# A minibinder interface with a cytochrome c oxidase subunit

The target was a cytochrome c oxidase subunit from Opisthokonta.

Target sequence: METQAQIELRKKVWAPPFDARFPNQNQTRNCWQNYVDYYRCQKLKGEDYAPCEYFKKVFTQLCPGFWVEQWDDQRANGAFAGKI

Starting binder sequence: SNIFKRLYKKFGKYYNRYQKKVMDEMMKTELADLFLDFLGDDLDDLVDFLDGDGDDDSERFFDAFEIFHDYFIRFIQKYLSLDALLNQ

Backbone model:
């Protein structure tokens, strides 16, 4: 049964749906995959391809902010480990 | 005492403002306590971290952060997503 607090907070917050690729623990991998997929999508489809933005919406909710900052810096300096 | 508040004090600065807003709203409601219940037995590891002598670059800090983060994401997907309401 859903509480009133759950109802009210859901109105203020978007959360990504369940992803069967990451059914349990290790949501770090879910976060990482969406970050990488955003930039792969942009490289393949162009920066103006709106559907890529779904990956950014997801990783913004899944990834701690400081990981995104670190990965952004690594990409800018050519040190990012992910395949884009 | 307020275990979730203590966790937020340790970990909150590593989150973006939207994630911090979610945590702030949880602290105002029973959702913070629901989150602690959701942690189950793994809450003991976080309490041990809070009661211990946590250095900034210690391996204990990052292990505790990963536990907290993993459960935070699982919690928001399970209890706060519309998909969780309709399909789970």
């Amino acid at each position: 049964m859903e509480t009133q607090a759950q109802i009210e907070l859901r109105k203020k917050v978007w959360a990504p749906p369940f992803d069967a690729r990451f059914p349990n623990q290790n949501q770090t991998r879910n976060c990482w995959q969406n970050y990488v997929d955003y930039y792969r999508c942009q490289k393949l489809k162009g920066e103006d391809y709106a559907p890529c933005e779904y990956f950014k919406k997801v990783f913004t909710q899944l990834c701690p902010g400081f990981w995104v900052e670190q990965w952004d810096d690594q990409r800018a300096n050519g040190a990012f480990a992910g395949k884009i | 005492s307020n275990i979730f508040k203590r966790l937020y004090k340790k970990f909150g600065k590593y989150y973006n403002r939207y994630q911090k807003k979610v945590m702030d709203e949880m602290m105002k409601t029973e959702l913070a306590d629901l989150f602690l219940d959701f942690l189950g037995d793994d809450l003991d590891d976080l309490v041990d971290f809070l009661d211990g002598d946590g250095d900034d670059d210690s391996e204990r800090f990052f292990d505790a952060f990963e536990i907290f983060h993993d459960y935070f994401i699982r919690f928001i997907q399970k209890y706060l997503s519309l998909d969780a309401l309709l399909n789970q």

All structures and binding effects here were computed, and would need experiments to confirm them.

## Binder helix 5 and the target's loops

Round 1 made the replacements F65→S and Q77→L in binder helix 5, and the design ranked lower than the start. F65 had rested against target P64, F66 and W67, a nonpolar patch that the small, polar serine no longer held. L77 settled against target P16, Q27 and L62, which glutamine had only brushed. Losing the aromatic ring was the likelier cost, and neither replacement was kept.

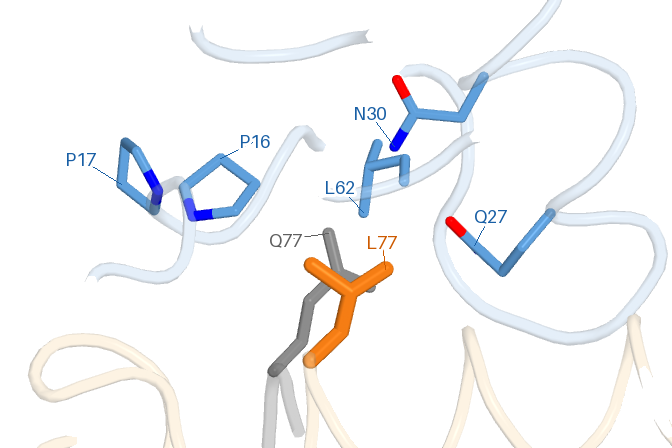
Binder Q77→L, with the old side chain in gray, the new one in orange, and target P16, P17, Q27, N30 and L62 in blue. In every panel, a dashed line is a polar contact in that particular model; the text counts only contacts that most of the models share.

In round 2, V22→I in helix 2 and D70→N in helix 5 were predicted to boost binding. Isoleucine lay against target V13, as valine had. N70 preserved the hydrogen bond to the target Q27 backbone and the contact with target Q25. With contacts so similar, fuller coverage of V13 or removal of a charge at the interface might have helped. This design became the parent sequence.

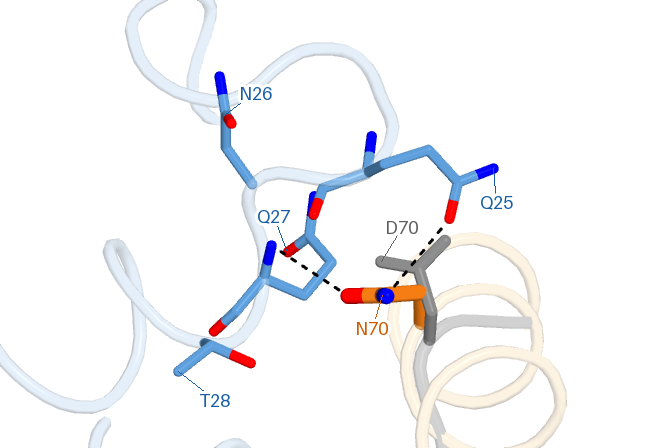
Binder D70→N beside target Q25, N26, Q27 and T28.

Round 3 paired Q77→L with L82→K in helix 6, and the ranking was essentially unchanged. Binder position 77 traded a hydrogen bond to the target P17 backbone for nonpolar contact with P16, while K82 lay against target R10 much as leucine had. Contacts elsewhere shifted in both directions, suggesting a roughly even exchange. The parent sequence stayed as it was.

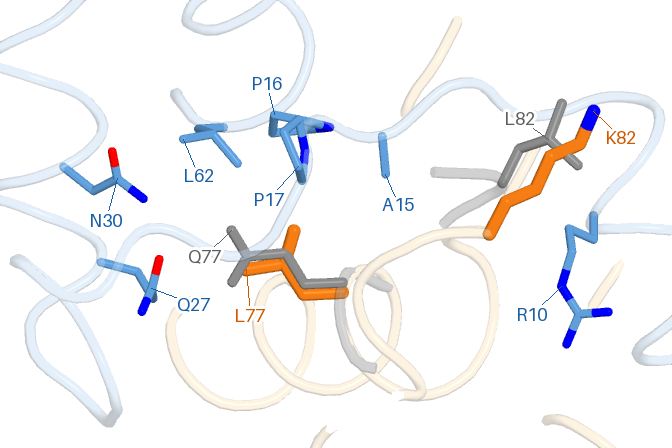
Binder Q77→L and L82→K with target residues including R10, P16 and P17.

## Binder helix 2 and its flanking loops

Round 4 introduced N16→I, in the loop before helix 2, and E25→L, within that helix; the design was predicted to bind far worse. N16 had hydrogen-bonded to the target T60 backbone, while E25 had touched target L9 and formed a salt bridge with K12. Aliphatic side chains can make neither polar interaction. The variant could not be placed reliably on the target, so the cause remained uncertain, and it was dropped.

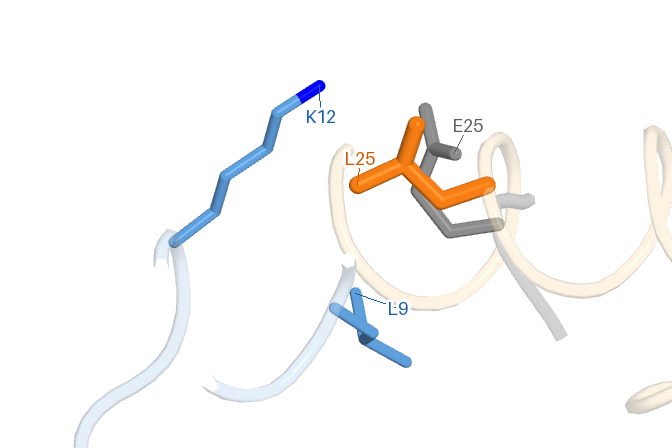
Binder E25→L near target L9 and K12.

Round 5 combined Y18→N and K21→F in helix 2 with F62→Q in helix 5 and L82→K, and the modelled interface improved. F21 lay against target L9 and K12, where lysine had found no lasting partner. N18 hydrogen-bonded to target Q61, replacing tyrosine's contacts with V13, W14 and Q61. These gains plausibly outweighed the loss of binder F62's contact with target F66 and binder E25's salt bridge, along with looser contact between binder position 82 and target R10. All four replacements entered the parent sequence.

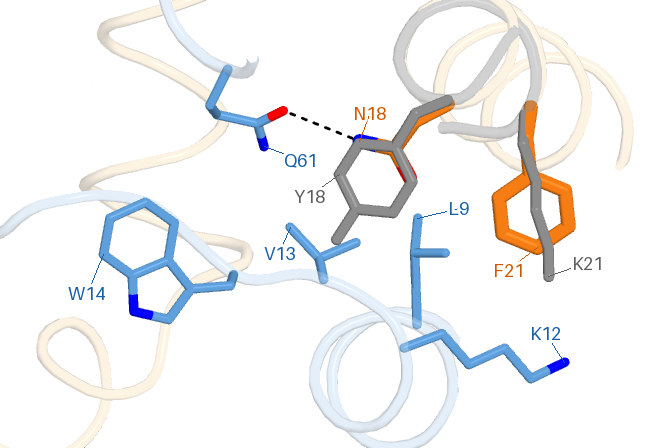
Binder Y18→N and K21→F with target L9, K12, V13, W14 and Q61.

With T29→F in the loop after helix 2 and E30→Y in helix 3, round 6 ranked lower. The larger F29 reached only target A5, as threonine had. Y30 gave up glutamate's hydrogen bond and close contact with target T3 without finding a substitute, which probably contributed to the decline. Both replacements were discarded.

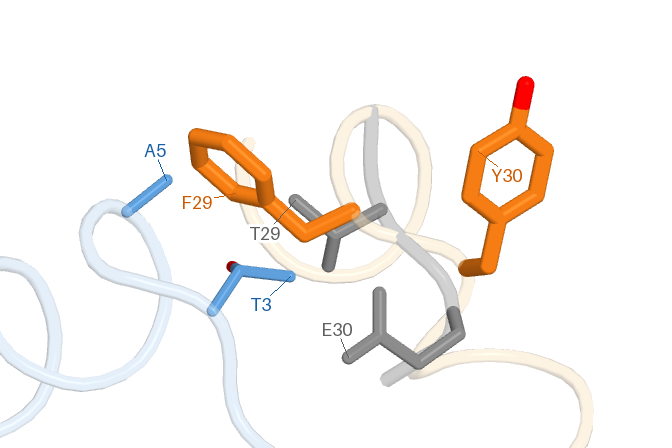
Binder T29→F and E30→Y beside target T3 and A5.

Round 7 brought together N16→Y, F21→L and, in helix 5, N70→H and Y79→E, a set expected to reduce affinity sharply. Y16 spread over target T60, G65 and V68 but lost the hydrogen bond to T60, and L21 no longer held target L9 or K12. H70 forfeited asparagine's bonds to the target Q25 and Q27 backbone. E79 hydrogen-bonded to target Q6 but lost tyrosine's packing there and its backbone bond to target R10. Any of these losses could have mattered, and the set was rejected.

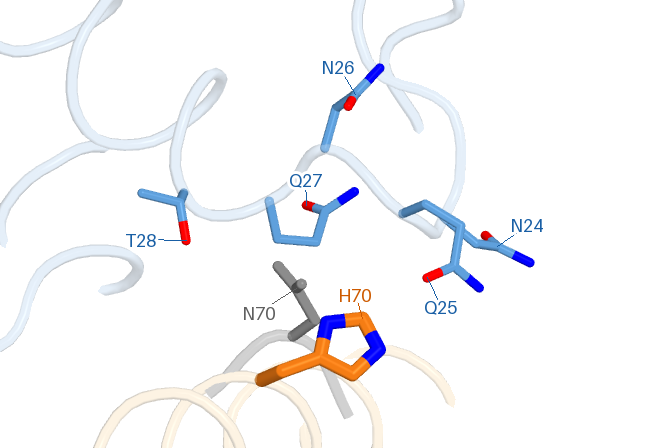
Binder N70→H along target N24 through T28.

In round 8, F21→K and S81→G, the latter in the loop after helix 5, were predicted to diminish binding. Restoring lysine removed the contact with target L9 and K12, consistent with a useful role for the ring. G81 lost the bond from its backbone to target R10, perhaps because glycine loosened the loop. The parent sequence retained F21 and S81.

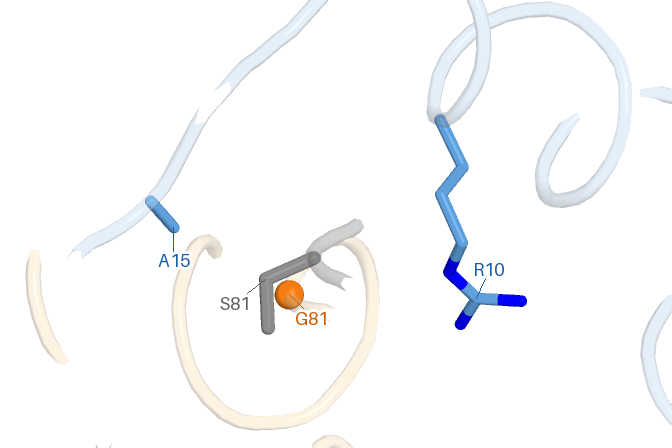
Binder S81→G near target R10 and A15.

## The middle of binder helix 5

Round 9 placed E66→L and I76→V in helix 5, giving a design predicted to bind better. Binder E66 had only grazed target T28, whereas leucine sat against target W67, a contact that binder F65 gave up. Position 76 remained at the fringe of target V13, A15 and Q61. Matching a nonpolar side chain to the tryptophan was the more apparent explanation, although it was not tested alone. Both replacements were carried forward.

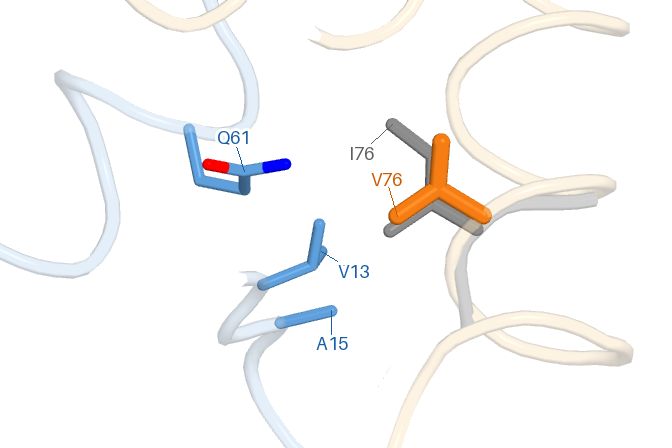
Binder I76→V with target V13, A15 and Q61.

After Y71→V and R74→S in round 10, the modelled interface deteriorated. Binder Y71 had leaned on target Q25, which the shorter valine scarcely reached, while position 74 was marginal to Q25 with either side chain. Binder S81 also lost contact with target A15. Reduced coverage of the Q25 loop may have been responsible, and the parent sequence was left alone.

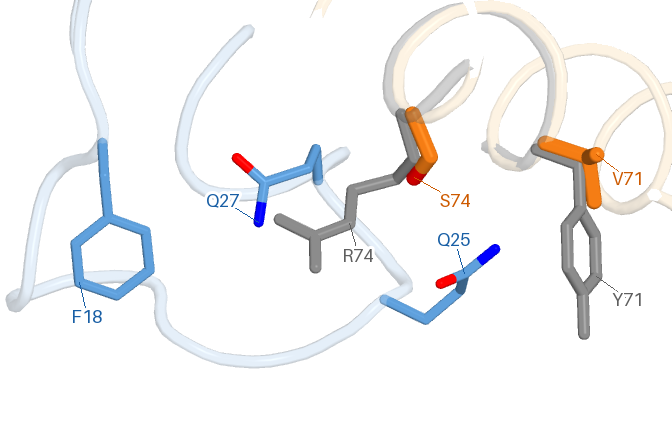
Binder Y71→V and R74→S near target F18, Q25 and Q27.

Round 11 tested F21→E and N70→Q, which together were expected to reduce affinity. Like leucine and lysine before it, glutamate at binder position 21 failed to engage target L9 and K12. Q70 kept the bond to the target Q27 backbone and added one to T28, while binder Y79 lost its backbone bond to target R10. The new polar contacts apparently did not make up for the losses, and neither replacement was adopted.

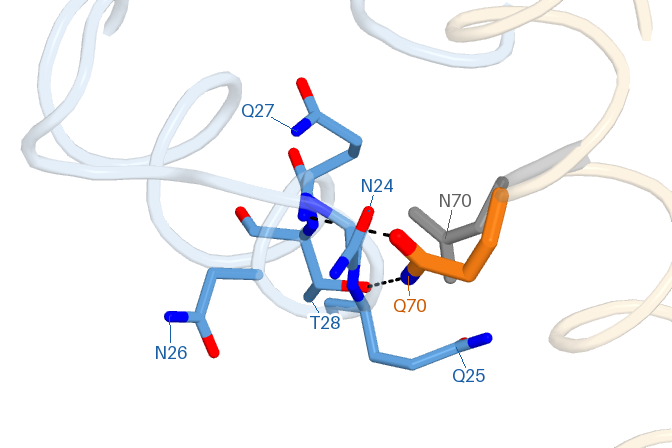
Binder N70→Q beside target N24 through T28.

## Contacts around target Q6 and Q61

Round 12, with Q19→L in helix 2 and E30→K, ranked lower. Binder Q19 had hydrogen-bonded to the target backbone at T60, Q61, C63 and G65. An amide can both donate and accept such bonds, whereas leucine merely rested on Q61. K30 also let go of target T3. Both polar losses were plausible causes, and the variant was set aside.

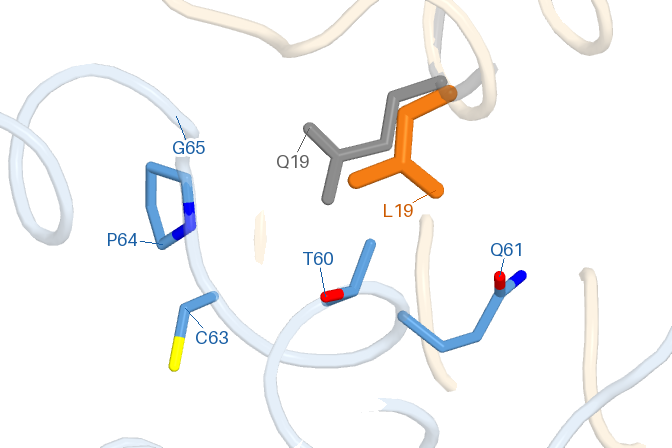
Binder Q19→L with target T60, Q61, C63, P64 and G65.

Round 13 joined F21→L and E30→D with R74→E and L80→Q in helix 5, and the design was predicted to bind worse. L21 again missed target L9 and K12. D30 lost target T3 despite keeping the negative charge, suggesting that glutamate's reach mattered. Q80 lay against target W14 and A15 instead of Q6 and L9, and E74 gained a hydrogen bond to target Q25. The binder's hold on the target's first helix appeared to loosen, and nothing was retained.

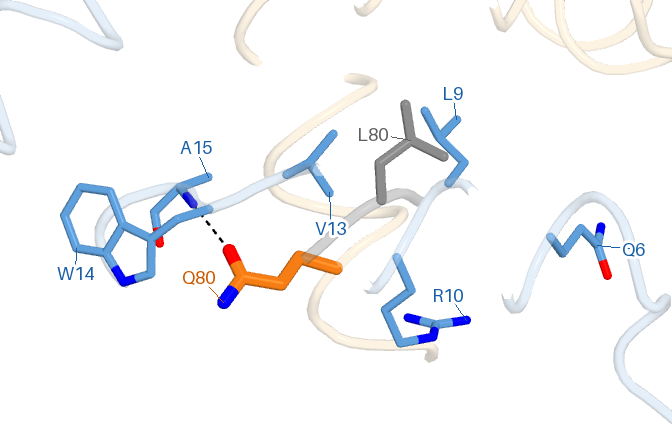
Binder L80→Q among target Q6, L9, R10, V13, W14 and A15.

In round 14, H69→F and Y79→N made the modelled interface deteriorate greatly. F69 still touched target P64, but lacked the ring nitrogens that let histidine hydrogen-bond to the target L62 backbone. N79 only skimmed target R10, losing tyrosine's packing against Q6 and the bonds from its own backbone to Q6 and R10. Helix 5 may thus have been unsettled at separate points, and the parent sequence stood.

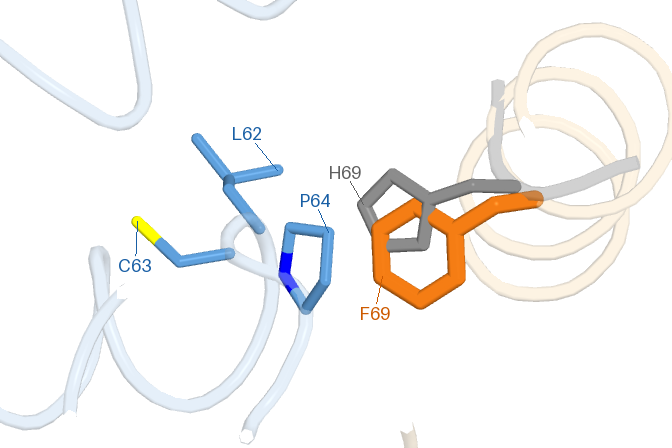
Binder H69→F beside target L62, C63 and P64.

Round 15 combined Y15→F, in the loop after helix 1, with N70→Q, and the pair was predicted to diminish binding. F15 met target P64 just as tyrosine had. Q70 left target N26 but hydrogen-bonded to T28 and the backbone of Q25 and Q27. These contacts did not explain the decline. The parent sequence kept Y15 and N70.

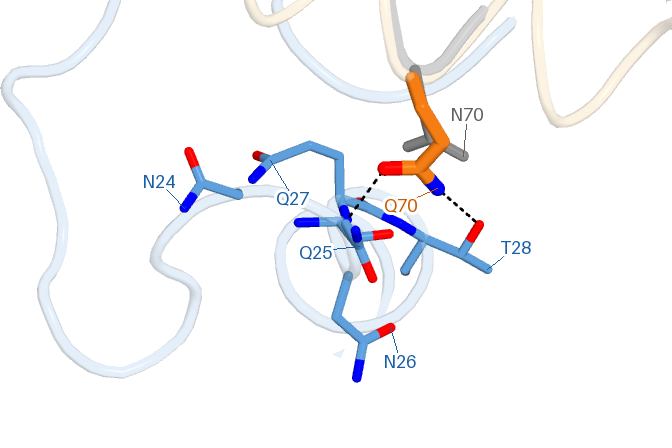
Binder N70→Q with target N24, Q25, N26, Q27 and T28.

Round 16 made Q19→F and I22→Y in helix 2 along with Y79→N and L80→E, and the design ranked far lower. No dependable binding arrangement emerged, so its new contacts were unknown. In the parent sequence, Q19 had bonded to the target backbone around Q61, I22 had covered target V13, and Y79 and L80 had together engaged target Q6, L9 and R10. Added bulk, lost hydrogen bonds and a charge at a nonpolar contact could all have contributed. The variant was discarded.

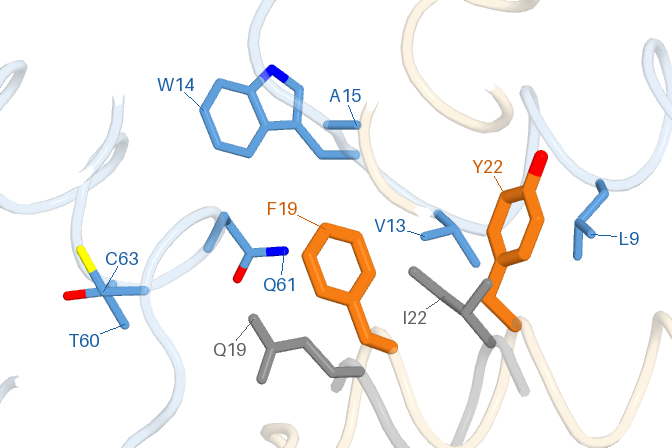
Binder Q19→F and I22→Y with target residues including V13, T60, Q61 and C63.

## The interface as a whole

The best design came from round 9 and ranked far higher than the start. It carried Y18→N, K21→F, V22→I, F62→Q, E66→L, D70→N, I76→V and L82→K.

Final binder sequence: SNIFKRLYKKFGKYYNRNQKFIMDEMMKTELADLFLDFLGDDLDDLVDFLDGDGDDDSERFQDAFLIFHNYFIRFVQKYLSKDALLNQ

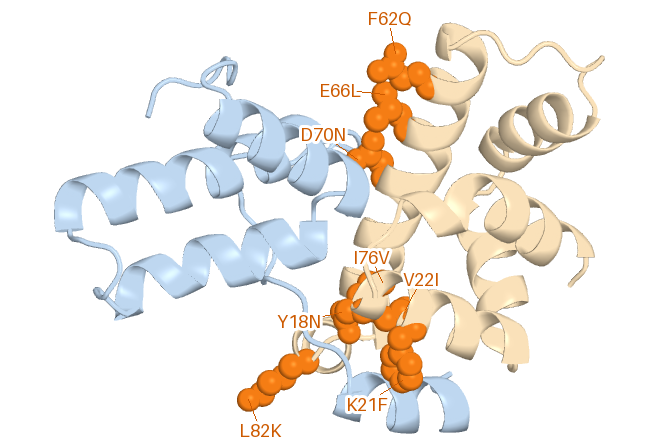
The final complex, with the target in pale blue, the binder in pale orange and side chains that differ from the start as orange spheres.

Because replacements always came in groups, preferences at single positions remained inferences. The predictions favored polar side chains that could hydrogen-bond to the target's backbone: binder N16 to target T60, binder Q19 to the stretch from target T60 to G65, binder H69 to target L62, and binder N70 to target Q27. They also favored the reach of glutamate at binder position 30, opposite target T3.

Around these bonds, the predictions favored aromatic or aliphatic cover. Binder F21, I22, Y79 and L80 covered the target surface formed by Q6, L9, K12 and V13, while binder F65 and L66 covered target P64, F66 and W67. Binder Y14, against target G65 and F66, and binder I73, against target Q27 and L62, also belonged to the interface but were never varied.

The predictions disfavored designs with nonpolar or aromatic substitutes for binder N16, Q19 or H69, and those that removed the rings at binder positions 21, 65, 71 or 79. Designs with glutamine or histidine at 70, polar residues at 80 or glycine at 81 also ranked lower, in several cases despite gaining new contacts.